# Substitutions in a minibinder against a Sphingomonadales nuclease

The target was a nuclease from Sphingomonadales, possibly a single domain of the full protein. The site was a patch of strands and neighboring loops that mixed hydrophobic and charged side chains.

Target sequence: MAIIPALTLFVCTPVAVYDGDGPIWCAEGPKIRLAGIAAREMDGTCRDNQPCPAVSAERSRDHLVSLVGKRTGALPTGHVKVTGPALKCASTGSAGGDRTGAWCVSPKFGDLSCAMVRAGMALRWDKFWKHHKCR

Starting design: GSSSSSSSLDARLAAAKAYQAQFKRQMRDFKREVRRGNSRSGPYFMFDADETQEEQLEQIRAFEAEMDDFIEGRMEEIRERRAQ

Modelled complex:
């Protein structure tokens, strides 16, 4: 649907997750690619010019699901359905297609990109972390 | 490249400050409802059934701290872009 302009703060109520760096589908419309991290693609590969973590795509995705909420099912598209509290996000602009790149804070787990890296479920994509710090 | 101008960055900085103030007000109001015993599933929280009121308030305060750091980081980014 709509791409949120860069540096704009917005809310994402998560309803679905595809892989370890997203997209996270928001009830409000946006589809979030988590900023600053890279996870394996669901086909087991890594994209060129991205960090490539050893952890499987499925394990990375399942961890992100646990950070955003509870698994409630699956969609025919391959997304894991979730229910969880609203995320507070800041856009980094377009992430390709209809996706918004964003840093997002979970009320329970803090910044999601930081949490994924801390857990070893994604790698930092260092060029994106100049102005973003973890607690 | 960057498409932001100095006046656009000033507007974004002001919006971030307004957002921070609004967020603090929302959390103050939510804490008041929790203290009244009206803890509810909302856009911000999914409290566990066995959590005490104090545990719920601690989660809200932790979220406030995370959001303060988050918004300050975004404002720092805006200020640095403005200085370029």

The 84-residue minibinder met the site with two helices and the loop between them. Helix 1 lay against the target's L7 and L9, the loop ran past its P85 and A86, and helix 2 extended across V105 and W103, with R135 nearby.

All structures and outcomes here were computational predictions, and none was measured at the bench. Each mutant was made from, and compared with, the baseline, meaning the best design up to that point. Substitutions always refer to the binder.

## D48Y + E80N

The D48Y + E80N mutant scored below the starting design. In the binder's loop, D48 had formed a salt bridge with the target's K108, which tyrosine only grazed. On helix 2, N80 lost the hydrogen bond and packing that E80 had made with target H131. Binder Q59 picked up a hydrogen bond to K108, but this apparently did not offset the losses.

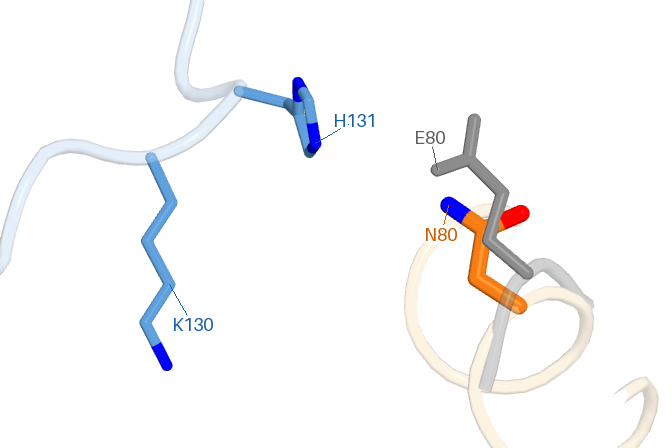
E80N near target K130 and H131, with the old side chain in gray, the new one in orange and target residues in blue. The close-ups each come from a single predicted structure, whose polar contacts are dashed; the description keeps to bonds found in a majority of the models.

## M46T + F63T

With M46T + F63T, the design fell far behind in the prediction and could not be placed reliably on the target. Loop residue M46 had rested on target G84 and P85, and F63 of helix 2 had covered K88, V105, S106 and P107. Small, polar threonines probably could not fill these spaces, though the two effects were not separated.

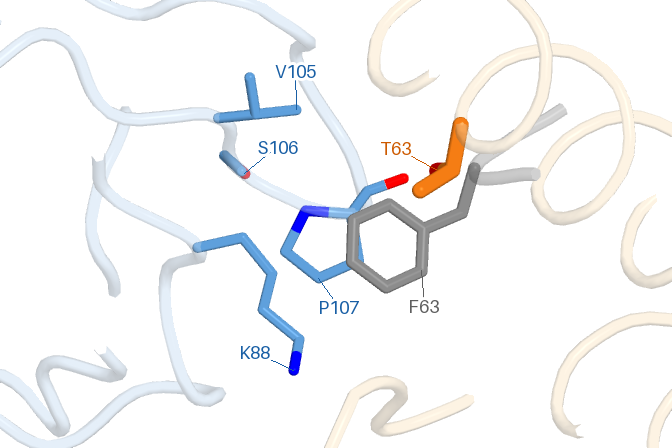
F63T beside target K88, V105, S106 and P107.

## Y19E + G73A

Y19E + G73A scored far below the baseline, and its binding position was uncertain. On helix 1, Y19 had packed against target L9 and hydrogen-bonded to K88, whereas G73 of helix 2 had only brushed H131. Replacing a ring with a charge beside leucine seemed the likelier cause, but crowding by alanine was not excluded.

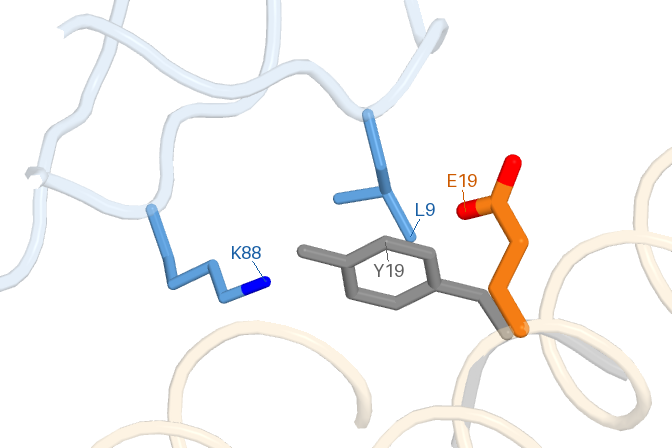
Y19E laid onto the baseline's pose, with target L9 and K88.

## F63Y

F63Y came out ahead in the prediction and became the baseline. Tyrosine kept the ring against target V105, S106 and P107 but no longer packed on K88. Binder E66 gained a hydrogen bond to the backbone of target D111, while Y44 lost its bond to K88 and F70 left H132. The added hydroxyl had no evident partner, so the benefit may have come from a small shift of helix 2.

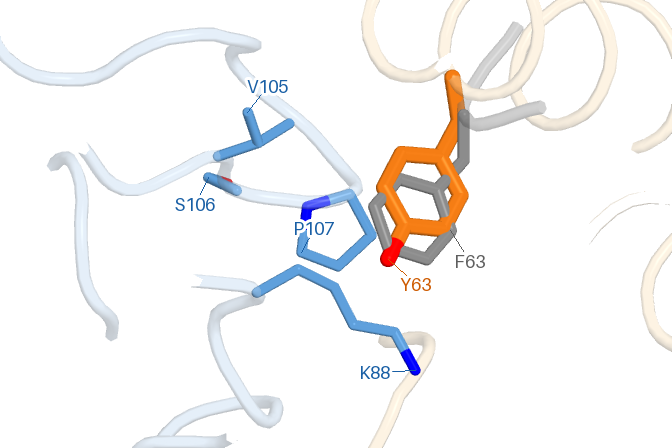
F63Y with target K88, V105, S106 and P107.

## M67A

The M67A mutant was expected to be a much weaker binder, and no dependable complex emerged. M67, on helix 2, had packed against target V105 and K88, whose long side chain offers a hydrocarbon surface. Alanine presumably left a cavity there. As the only substitution, it showed how heavily the modelled interface relied on this methionine.

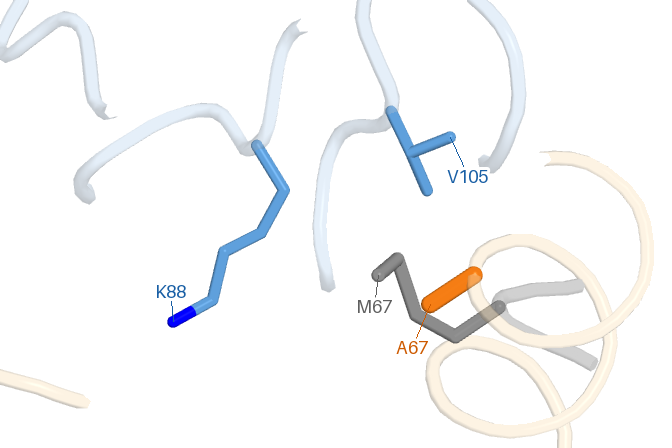
M67A superimposed on the baseline's pose, next to target K88 and V105.

## D69R

D69R scored below the baseline. The aspartate on helix 2 had made a salt bridge with the target's R135. Arginine still lay against R135 but brought two positive charges together, and binder F70 lost contact with target K88. The switch from attraction to repulsion was the simplest explanation.

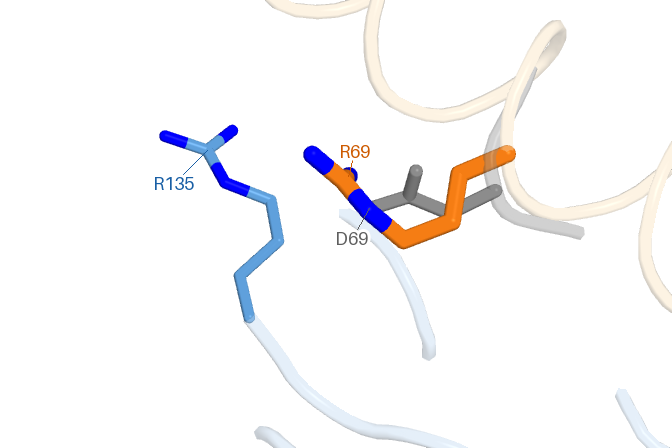
D69R alongside target R135.

## E66R

E66R left the design far behind in the prediction. From helix 2, E66 had packed against target G110 and R135 and accepted a hydrogen bond from the D111 backbone. Arginine kept G110 and bonded to the P107 backbone instead, losing R135 and D111. Packing by binder Y63, D69 and F70 also thinned. A positive side chain probably suited neither the backbone donor nor the nearby arginine.

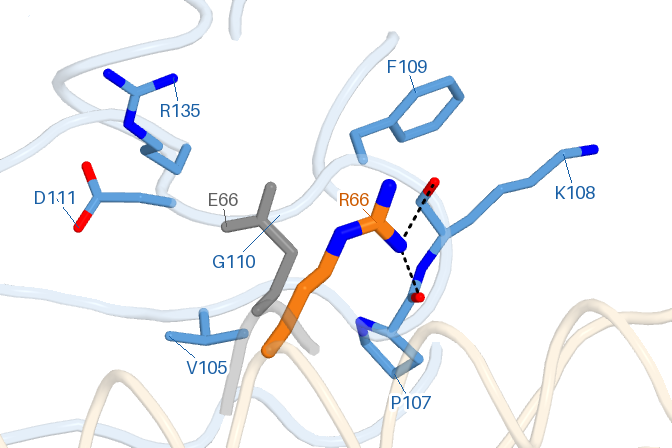
E66R among target P107, G110, D111 and R135.

## P43K + E77L

P43K + E77L scored about level with the baseline and was not kept. In the loop, K43 lost the backbone-to-backbone hydrogen bond that proline had made with target A86. On helix 2, L77 retained the glutamate's contact with target L7 and added H131. Either the loss and gain cancelled, or neither mattered much.

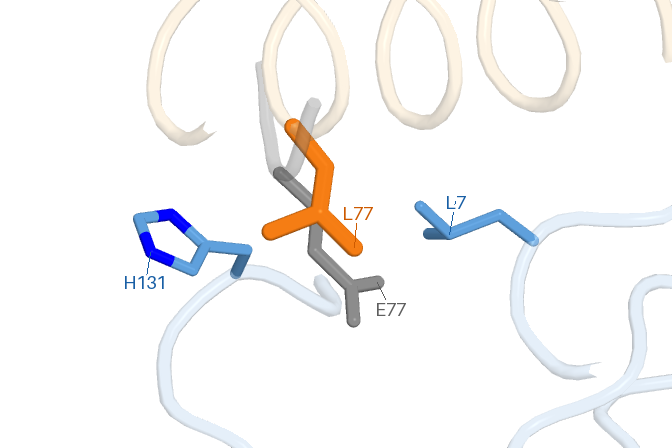
E77L with target L7 and H131.

## Y19G + P43E

Y19G + P43E was expected to be a weaker binder than the baseline. Glycine gave up the tyrosine's packing on target L9, and binder E66 lost its bond to the D111 backbone. E43 preserved the hydrogen bond to target A86, which involved only backbone atoms. Suspicion therefore fell mainly on the missing ring, and perhaps on glycine's tendency to loosen a helix.

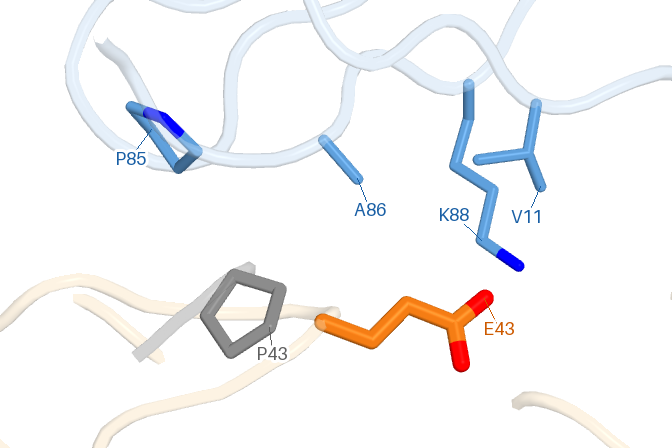
P43E near target V11, P85, A86 and K88.

## R12M + R74D

The R12M + R74D mutant scored far below the baseline. On helix 1, methionine stayed against target L7 but lost the arginine's hydrogen bonds to T8 and the A6 backbone. On helix 2, R74 had packed on target A90 and bonded to H132; aspartate did neither and lay against L9. A negative charge on this hydrophobic surface was plausibly costly, although it was not tested alone.

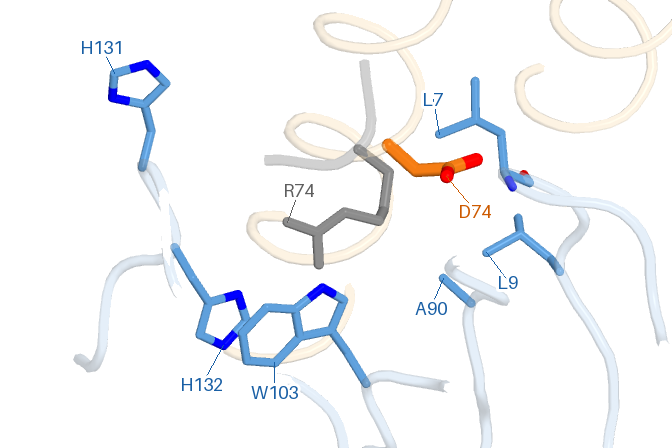
R74D with target L7, L9, A90 and H132.

## A16S + Y19F

A16S + Y19F scored above the baseline, and both substitutions were carried forward. Whereas Y19 had packed only on target L9, phenylalanine also reached F10, V11 and K88. Binder I71 gained contact with L9, and F70 lost K88. S16, also on helix 1, skimmed L9 just as alanine had. Removing the hydroxyl may have let the ring settle more fully onto the strand, though serine could have contributed.

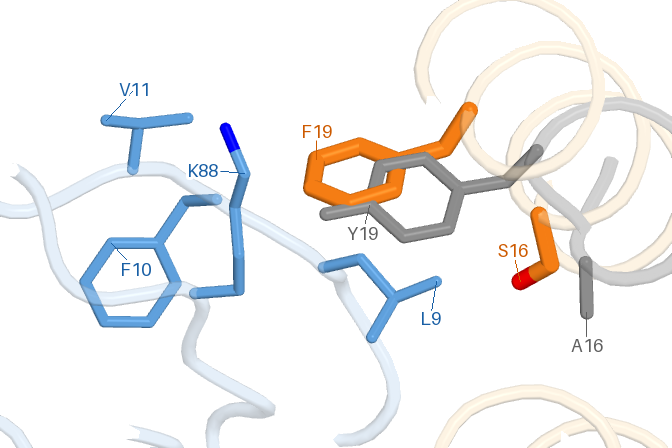
Y19F and A16S with target L9, F10, V11 and K88.

## Q59Y + E77Q

Q59Y + E77Q came out far behind in the prediction, with no trustworthy placement on the target. Both positions were on helix 2, where Q59 had made only glancing contact with target K108 and E77 had packed on L7. Leucine had been tolerated at position 77, which hinted that the bulky tyrosine was responsible, but the contacts did not explain so large a drop.

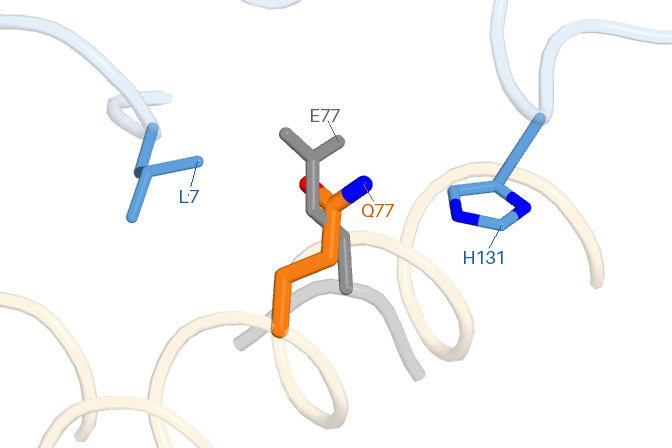
E77Q beside target L7 and H131.

## R12Y + F19W

The prediction for R12Y + F19W was essentially unchanged, so the baseline stood. Y12 traded the arginine's hydrogen bonds for packing along target L7, T8 and L9. W19 held L9, F10 and K88 but not V11, and binder I71 and I78 lost their contacts with the same strand. The larger ring appeared to fit without a clear advantage.

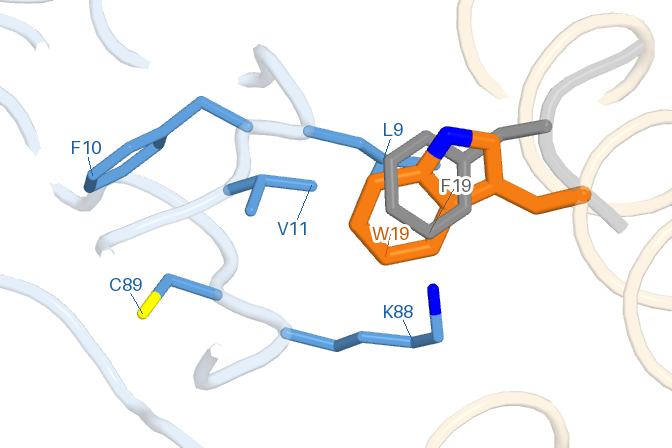
F19W against target L9, F10, V11 and K88.

## R12H + R74N

R12H + R74N was expected to be a stronger binder and became the new baseline. H12 lost the arginine's hydrogen bonds and only lightly touched target P5 through T8. N74 left A90 but kept L9 and formed a hydrogen bond to the target's L7 backbone, while binder F70 regained K88. A short, neutral amide may have satisfied the strand's backbone in a way aspartate had not, although the credit could not be divided between the two substitutions.

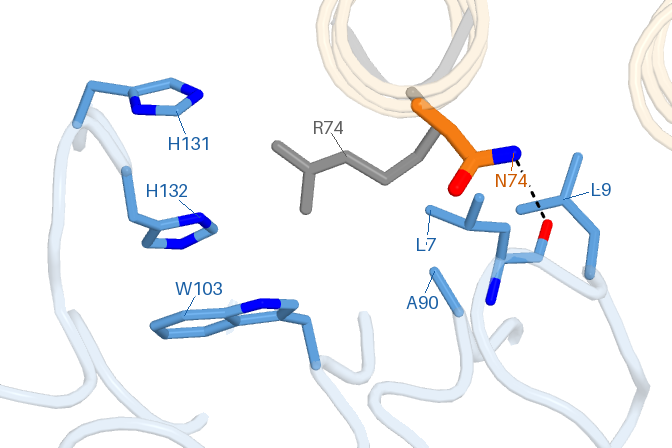
R74N with target L7, L9, A90 and H132.

## A65E + F70L

A65E + F70L, both on helix 2, scored much the same as the baseline and was not adopted. E65 packed against target R135, which alanine had scarcely reached, but formed no salt bridge. L70 kept the phenylalanine's contacts with target L9, C89, A90, W103 and V105, losing K88, to which binder Y63 now hydrogen-bonded. Hydrophobic bulk thus seemed to matter more than a ring at position 70.

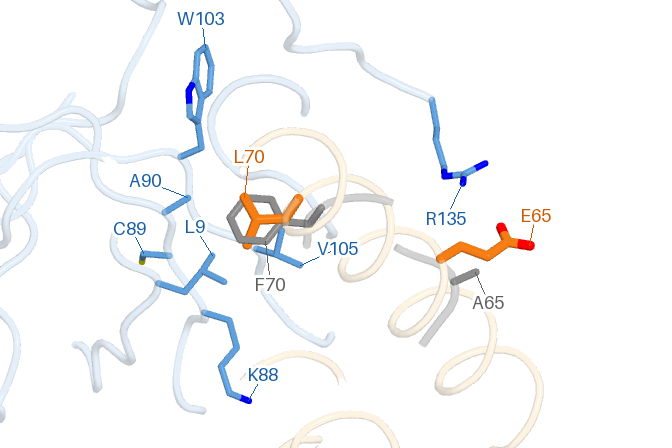
F70L and A65E with target L9, K88, A90, W103, V105 and R135.

## S16R + F19L

With S16R + F19L, the design scored far below the baseline. R16 gained packing on target L9 and a hydrogen bond to the L7 backbone, but L19 kept only a faint contact with L9 and none with F10, V11 or K88. Binder F70 lost L9 and K88, and E66 lost a salt bridge with R135. Leucine may have been too small to replace the ring, or arginine may have wedged the surfaces apart.

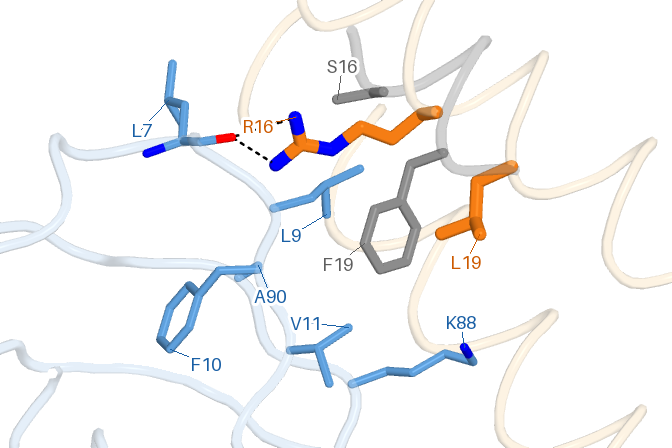
F19L and S16R near target L7, L9, F10, V11 and K88.

## Y63M + N74I

Y63M + N74I was expected to be a far weaker binder, and its docking was unresolved. Methionine removed the ring that had rested on target V105 and P107, and isoleucine had no side-chain amide to bond with the L7 backbone. Either loss could have been responsible.

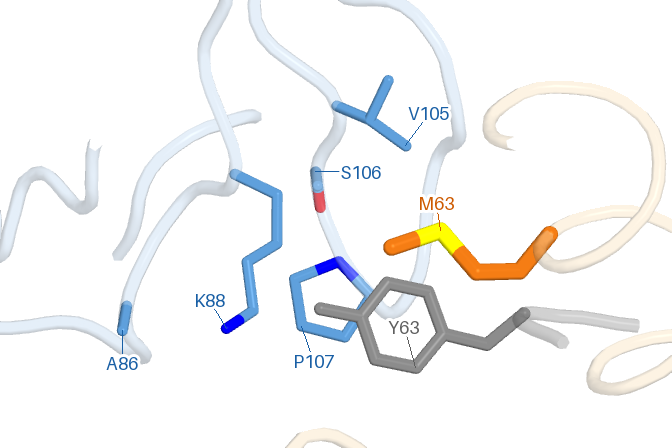
Y63M with target K88, V105, S106 and P107.

## The final design

The best design combined R12H + A16S + Y19F + F63Y + R74N. It scored far above the starting design, and its interface was predicted with confidence.

Final sequence: GSSSSSSSLDAHLAASKAFQAQFKRQMRDFKREVRRGNSRSGPYFMFDADETQEEQLEQIRAYEAEMDDFIEGNMEEIRERRAQ

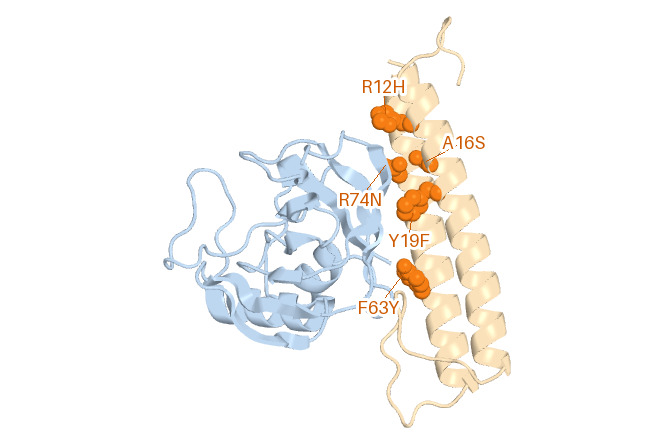
The final complex, with the target in pale blue, the binder in pale orange and the side chains that differ from the start as orange spheres.

## What the predictions favored for this target

The predictions favored a hydrophobic core at binder positions 19, 63, 67 and 70. Position 19 did best in designs with phenylalanine against target L9, F10, V11 and K88, and tryptophan was tolerated. Position 63 preferred tyrosine to phenylalanine over V105 and P107. Position 67 needed more bulk than alanine, supplied by methionine against K88 and V105, while position 70 accepted phenylalanine or leucine over A90, W103 and V105.

Around this core, the predictions favored acidic residues at 66 and 69 facing target R135, with E66 also bonding to the D111 backbone. The best design had asparagine at 74, bonded to the L7 backbone. Positions 12, 43 and 77 appeared more permissive.

The clearest things to avoid were arginine at 66 or 69 and alanine at 67. Mutants lacking a ring at 19 or 63, or carrying aspartate or isoleucine at 74, also fell behind in the prediction, though each had a second substitution that may have shared the blame.